Q: The target is the protein component of ribonuclease P from Micrococcales, possibly just one domain of it: MLPRENRLRTSVDFRTAFRGGVKGASGHVLAHLAHTRESHAPRVGFVVSKAVGNAVTRNRVKRRARAWAAQRLTGLGEGDLLVIRALPAAADADYPALERSLDRALAQATKRLRAKRERETGDIRTGGDRARG

The starting binder is an antibody Fv: VH: EVQLVESGGGLIQPGGSLRLSCAASGLNLKFFAMHWVRQAPGKGLEWVSVLLTHGTSKYADSVKGRFTISRNNSKNTLYLQMNSLRAEDTAIYYCARAFYFANDSWGQGTLVTVSS VL: DIQMTQSPSSVSASVGDRVTITCRASQGISSYLAWYQQKPGKAPQLLIYAASSLQSGVPPRFSGSGSGTDFTLTITSLQPEDFASYYCQQEYGYGVTTFGGGTKVEIK

Structure prediction before any mutation:
Amino acid sequence: MLPRENRLRTSVDFRTAFRGGVKGASGHVLAHLAHTRESHAPRVGFVVSKAVGNAVTRNRVKRRARAWAAQRLTGLGEGDLLVIRALPAAADADYPALERSLDRALAQATKRLRAKRERETGDIRTGGDRARG
Amino acid sequence: EVQLVESGGGLIQPGGSLRLSCAASGLNLKFFAMHWVRQAPGKGLEWVSVLLTHGTSKYADSVKGRFTISRNNSKNTLYLQMNSLRAEDTAIYYCARAFYFANDSWGQGTLVTVSS
Amino acid sequence: DIQMTQSPSSVSASVGDRVTITCRASQGISSYLAWYQQKPGKAPQLLIYAASSLQSGVPPRFSGSGSGTDFTLTITSLQPEDFASYYCQQEYGYGVTTFGGGTKVEIK
């Protein structure tokens, strides 16, 4: 479903998304989105803690979020890291509700990331801030 | 800076074949979904095809079985192989990068004219 | 396939006018809608992504709204450089995308 090269696996990549990225939020999920200057396909990872529910519930939420992410890869590009964190309310969401929350969180994150990258591009022209790893 | 430059258009008879190229600079093609979009003279934009990052390709019904999208990663070039061309395929063909749920970079287009 | 119905097909307007263009999707597409401007002889240029987010460099007189099936592009004070054709586009279907039929904005 989610291709191997699009899977976020390393603790470094998770940390980069959490600390170096922007955040989009909705009622069921948080989206952490970072852009690195590394030459790789976009990578997506998932955090579904025990606060969401038992193992059956967590696996269902994670499976649905992965299916969603596979469809949304076309909106991500080189060097992007996306981490989807499920909130406890995700346990009771049907797929349409979860999809709407994921879409809303991602739209907010991409808007914020575009704004951040625009500042960084302007700063590069004038010697401004750099992205953190 | 991202640049996309199409080439390979021209005049061809019905039933003929052409291969369009889209040379990319400032991006690595394989890490983005890449599209072909065409526009017949005086008409609107029509989506033709996409190549997804894993090599999965998809096509508009009007071109399925006749057109093939592909890329050469070492040349950073996208292609559209067009076979069994018809008069209704006459259009300017654009390549475009998908990024953040929109085509944010477009080439200048290359004209394909299918005429007797 | 998701059909995008765009209206009007053309509008005559004066500098300073408010112009509204609508798109309707044949099924829900969440916010995966973009708007493009195209001047004669030129490639399309992205104006709005994710239904309502302005592309960098786009003047704030452009705005987008809507979600689900109904979407609107608004130009609040038309300028001479805004006389062009406008297209909506959905990108909901995993790389499969469709454009609206276009709206030509002409000087009155």

How does it sit on the target?

A: The structures and outcomes are all computed, not measured, so any effect on binding may be mistaken. Numbering is sequential along each chain, and binder residues carry a VH or VL label.

CDR-H3 is central. VH Tyr100 pairs its backbone with target Gly75 and hydrogen-bonds to Asp80, while VH Phe101 lies between the target helices bearing Arg72 and Leu106. CDR-H1 covers the loops around His40 and Glu78, and CDR-H2 reaches Thr74 and the target's N-terminus. VL meets the helical surface, including Arg72, Asp103 and Arg114.

Q: What does VL S56T do? That CDR-L2 serine rests against target Glu118.

A: The variant ranks level with the starting design, which remains the parent. Threonine keeps the contact, and its extra methyl seems to add nothing.

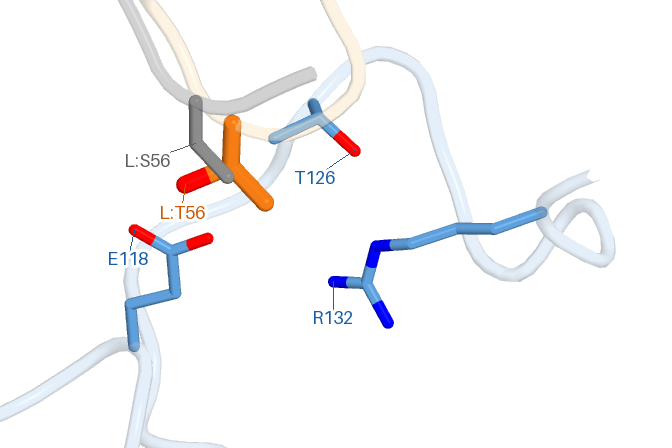
VL S56T near target Glu118, with the old side chain gray, the new one orange and target residues blue. Each close-up shows one of several predicted models, with close polar atoms joined by dashes; some don't hold up in repeat predictions, and the text doesn't count them.

Q: In CDR-H3, VH Phe99 lies against target Arg117, and its backbone hydrogen-bonds to Arg114. What about F99H?

A: It ranks higher and becomes the parent. Histidine contacts target Leu76 and hydrogen-bonds to Asp80, while VH Asn28 and VH Phe31 gain backbone hydrogen bonds with Glu78. A ring with polar nitrogens probably suits the nearby carboxylate, to which phenylalanine cannot donate a hydrogen bond.

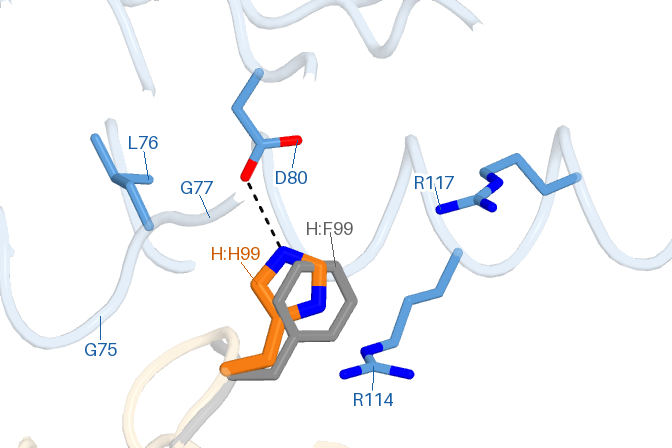
VH F99H with target Leu76, Asp80, Arg114 and Arg117.

Q: How do VH T53Q and VL Y32F fare together? The CDR-H2 threonine only grazes target Glu5. The CDR-L1 tyrosine contacts Arg72 and Asp103, hydrogen-bonding to the latter.

A: The pair ranks higher, so the parent now carries both along with VH F99H. Glutamine reaches the backbone of target Leu73 and Leu76 with hydrogen bonds. Phenylalanine gives up the bond to Asp103 but still lies against it and Arg72, and adds Ala107. Either the longer polar reach or the extra nonpolar contact could be responsible.

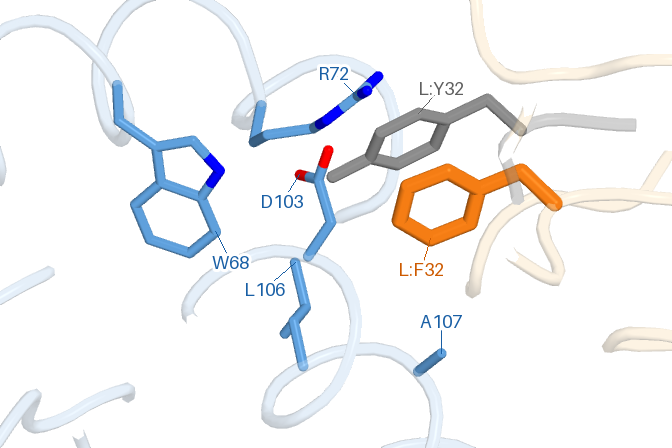
VL Y32F with target Arg72, Asp103 and Ala107.

Q: VH Phe101 touches target Arg72, Gly75, Leu106 and Thr110. What happens with F101H?

A: This one ranks lower and is dropped. Histidine keeps Arg72 and Gly75 but loses Leu106 and Thr110. A smaller, more polar ring probably fills this partly hydrophobic space less well.

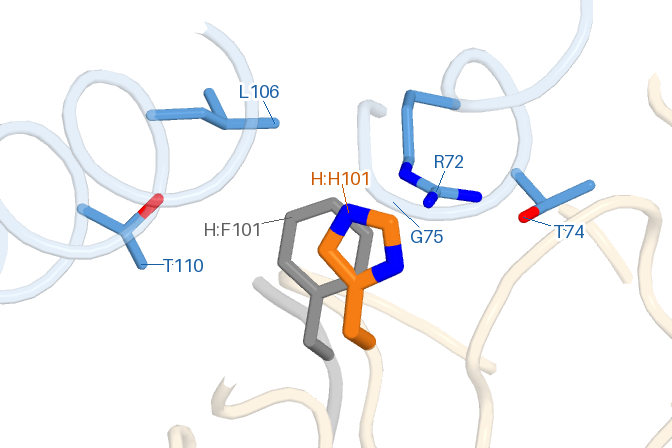
VH F101H with target Arg72, Gly75, Leu106 and Thr110.

Q: Take VH F31P with VH Y100F. The phenylalanine covers target Ser39, His40, Ala41 and Glu78, with a backbone bond to Glu78. The tyrosine bonds to Gly75 and Asp80 and lies along Thr110, Leu113 and Arg114.

A: The variant ranks below the parent. Proline touches only Glu78 and, having no amide hydrogen, cannot donate a backbone bond. The new phenylalanine keeps the Gly75 pairing but loses the Asp80 hydrogen bond and the Arg114 contact. The cost could come from either mutation or both.

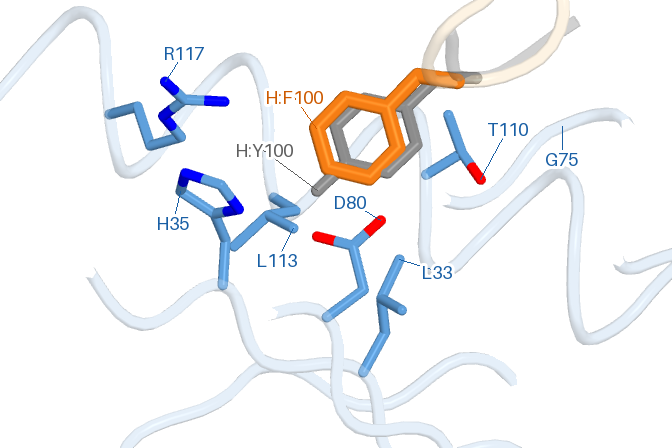
VH Y100F with target Gly75, Asp80, Thr110 and Leu113.

Q: And VH F31Y alone, at that same contact with target Ser39 to Ala41 and Glu78?

A: Its rank is essentially unchanged, and the parent stays. Tyrosine still covers His40, Ala41 and Glu78, though the Ser39 contact and the backbone bond go. Keeping an aromatic ring against these loops may be enough.

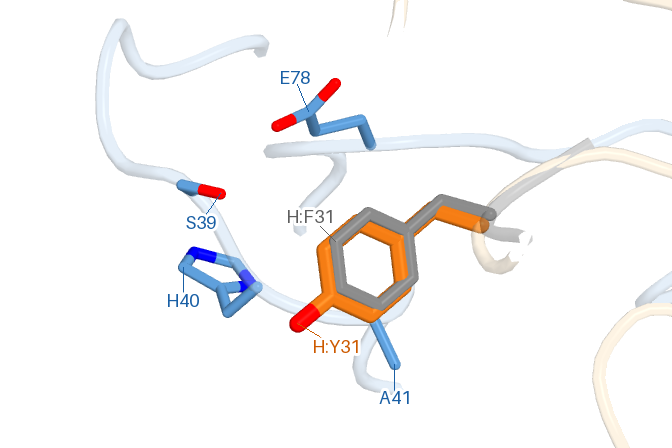
VH F31Y with target Ser39, His40, Ala41 and Glu78.

Q: In the parent, VL Tyr92 of CDR-L3 rests on target Arg72 and bonds to it through its backbone. Does Y92F matter?

A: Not to the ranking. Phenylalanine preserves both interactions, neither of which needs the hydroxyl.

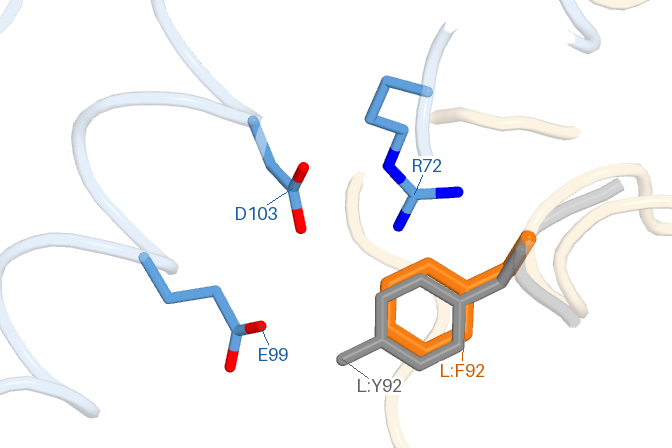
VL Y92F with target Arg72, Glu99 and Asp103.

Q: What about VH Y100R with VL S53W? The tyrosine spans target Gly75, Asp80 and the Thr110 to Arg114 stretch, while the CDR-L2 serine just brushes Lys111.

A: That variant ranks far lower. Arginine keeps the Gly75 pairing and Thr110 and forms a salt bridge with Asp80, but loses Leu113 and Arg114. Tryptophan lies against Lys111. VH His99 and VH Phe101 each lose a contact too, so the pair may unsettle CDR-H3, though this variant cannot apportion the blame.

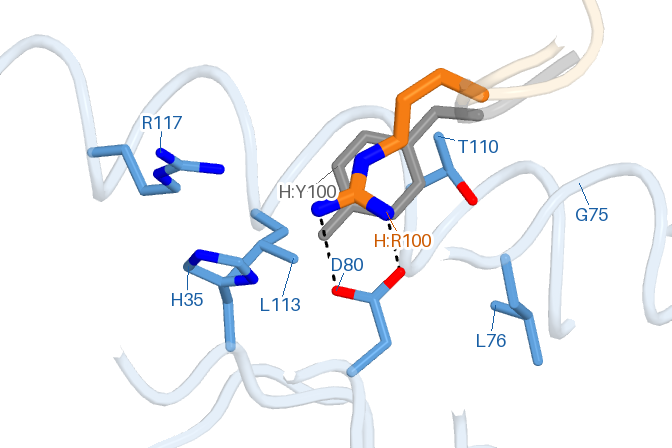
VH Y100R with target Gly75, Asp80, Thr110 and Leu113.

Q: VH Asn103 has no lasting target contact, and VL Ser52 hydrogen-bonds to target Lys111. How do VH N103L and VL S52D compare with the parent?

A: They rank about even with it and are not kept. Leucine makes no lasting contact either, while aspartate forms a salt bridge with Lys111. The charge pairing may gain little because water competes for both partners.

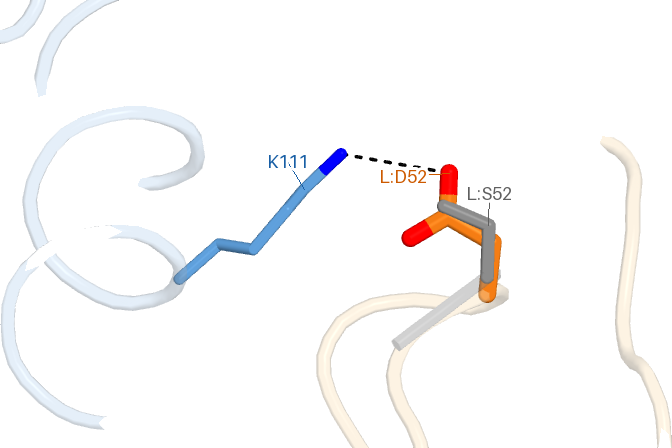
VL S52D with target Lys111.

Q: Consider VH F31S with VH F101Y. The first ring covers target Ser39 to Ala41 and Glu78, and the second sits among Arg72, Gly75, Leu106 and Thr110.

A: Together they rank lower. Serine retains only Glu78. Tyrosine adds a hydrogen bond to the Arg72 backbone but loses Thr110. Both variants that remove the ring from VH position 31 lose ground, which suggests it matters, although each has a second mutation.

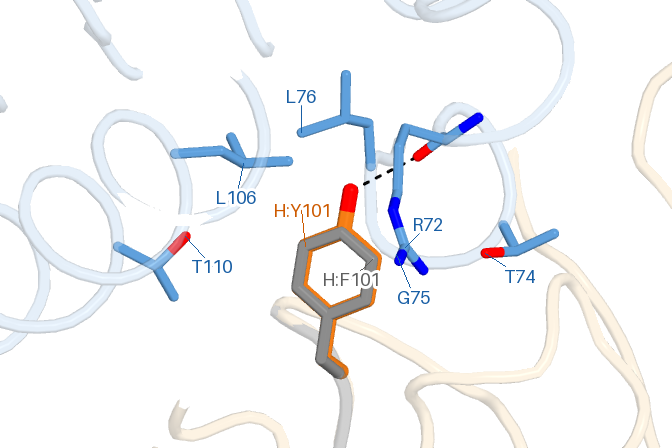
VH F101Y with target Arg72, Gly75, Leu106 and Thr110.

Q: Also in CDR-H1, VH Gly26 makes no stable contact, and VH Phe32 lies on target Gly77 and Glu78. What do G26Q and F32S do?

A: The parent outranks this variant. Neither new residue holds a target contact, and VH Ala33 loses Thr74. Removing the ring from the Gly77 loop is a plausible cause, but replacing a flexible glycine could also reshape CDR-H1.

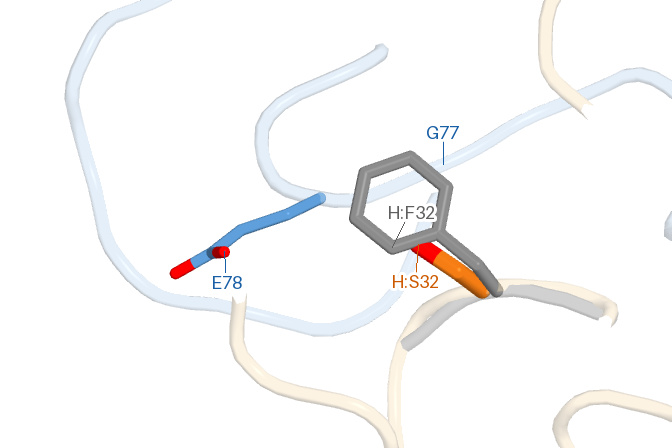
VH F32S with target Gly77 and Glu78.

Q: And VH F32Y with VL Y92F, changing the rings on target Gly77 and Glu78 and on Arg72?

A: The rank holds steady, so the parent stands. Both rings keep their contacts, though VH Asn28 loses its backbone bond to Glu78. These sites seem to accept a ring with or without a hydroxyl.

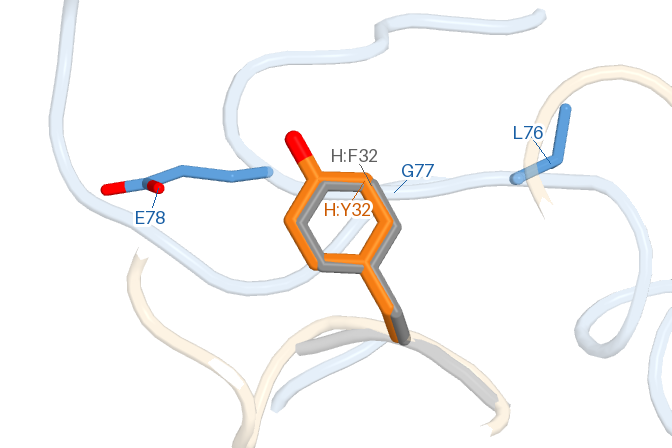
VH F32Y with target Leu76, Gly77 and Glu78.

Q: VH His54 in CDR-H2 now touches target Pro3 and Leu73. How does H54L fare?

A: It ranks alongside the parent. Leucine touches the same two nonpolar residues, so histidine's polar atoms appear dispensable.

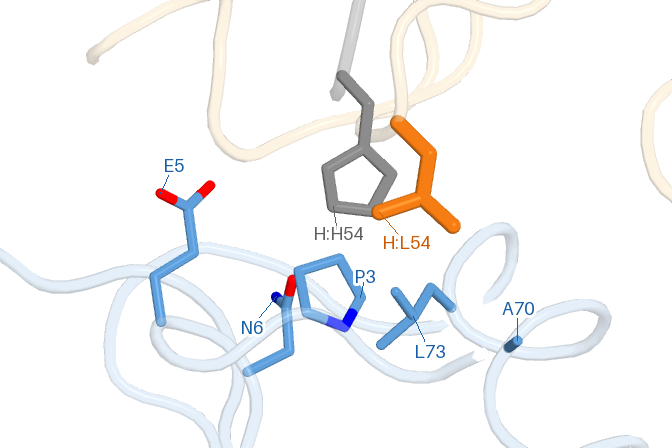
VH H54L with target Pro3, Glu5, Asn6 and Leu73.

Q: What about VL S53N with VL Y92W? The serine skims target Lys111, and the tyrosine has its ring and a backbone bond on Arg72.

A: There is no real change in rank. Asparagine makes fuller contact with Lys111. Tryptophan keeps the backbone bond but no longer rests on Arg72, which suggests that ring contact is not essential.

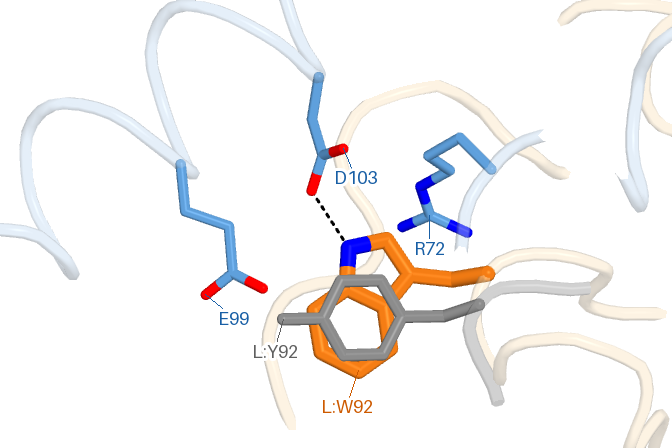
VL Y92W with target Arg72, Glu99 and Asp103.

Q: VH Gln53 bonds to the backbone of target Leu73 and Leu76, and VL Ser52 to Lys111. What comes of VH Q53S with VL S52D?

A: The pair ranks on a par with the parent and is set aside. Serine loses those backbone bonds and only grazes Glu5, while aspartate again pairs with Lys111. The glutamine may matter less than its contacts imply, or the salt bridge may compensate. This hints that VL Y32F supplies the earlier gain, without proving it.

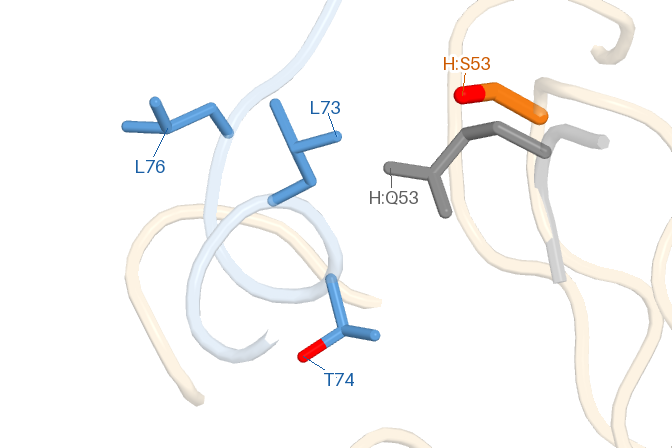
VH Q53S with target Leu73, Thr74 and Leu76.

Q: How about VH H54N with VL S53A, where histidine touches target Pro3 and Leu73 and serine hardly reaches Lys111?

A: The ranking stays much the same. Asparagine has no persistent contact, while alanine touches Lys111. VH position 54 therefore looks like a minor contributor.

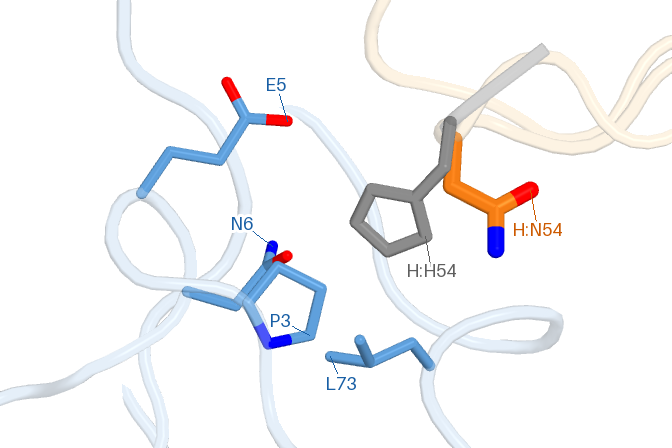
VH H54N with target Pro3, Glu5, Asn6 and Leu73.

Q: What does VH Y100R do alone, replacing the tyrosine that bonds to target Gly75 and Asp80 and lies along Thr110, Leu113 and Arg114?

A: It ranks about equal to the parent, which is retained. Arginine keeps the Gly75 pairing and Thr110, but loses Asp80, Leu113 and Arg114 and sits near the like-charged Arg117. The contacts do not explain why this costs so little, though the backbone pairing may be what counts. The large drop with VL S53W thus points to the tryptophan or to the combination.

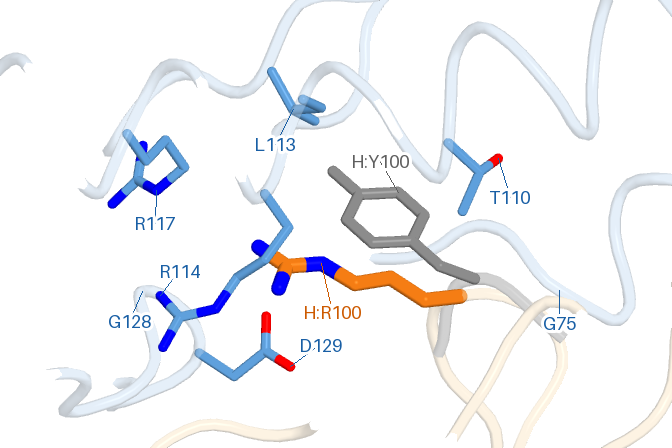
VH Y100R with target Gly75, Thr110, Leu113, Arg114 and Arg117.

Q: Which design is best overall?

A: The one with VH F99H, VH T53Q and VL Y32F. It ranks far higher than the start, and its interface is predicted with confidence. Its sequence is: VH: EVQLVESGGGLIQPGGSLRLSCAASGLNLKFFAMHWVRQAPGKGLEWVSVLLQHGTSKYADSVKGRFTISRNNSKNTLYLQMNSLRAEDTAIYYCARAHYFANDSWGQGTLVTVSS VL: DIQMTQSPSSVSASVGDRVTITCRASQGISSFLAWYQQKPGKAPQLLIYAASSLQSGVPPRFSGSGSGTDFTLTITSLQPEDFASYYCQQEYGYGVTTFGGGTKVEIK

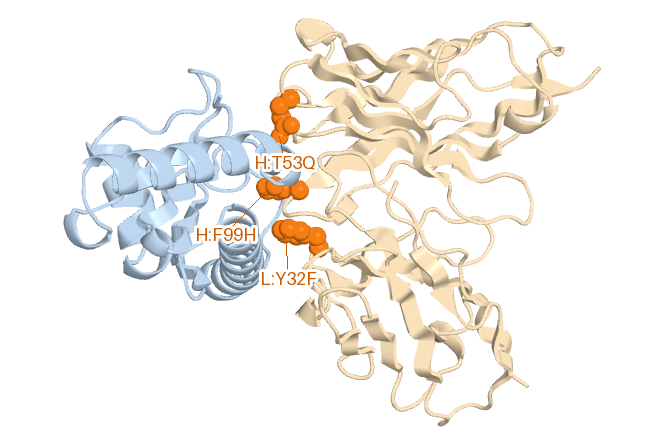
The whole final complex, with the target pale blue, the binder pale orange and side chains that differ from the start as orange spheres.

Q: What does this target want from a binder?

A: The predictions favor a CDR-H3 with histidine at VH 99 to bond with target Asp80, a backbone at VH 100 paired with Gly75, and phenylalanine at VH 101 against Leu106 and Thr110. They also appear to favor aromatic rings at VH 31 and 32, phenylalanine or tyrosine, over the loops around target His40 and Glu78. Phenylalanine at VL 32 and glutamine at VH 53 are favored as a pair, with weaker support for the glutamine.

VH 54 and VL 52, 56 and 92 tolerate the substitutions tried, and a salt bridge to target Lys111 brings no predicted gain in binding. The models argue against histidine at VH 101 and, less certainly because the mutations come in pairs, against small residues at VH 31 or 32. Most strongly, they disfavor tryptophan at VL 53 combined with arginine at VH 100.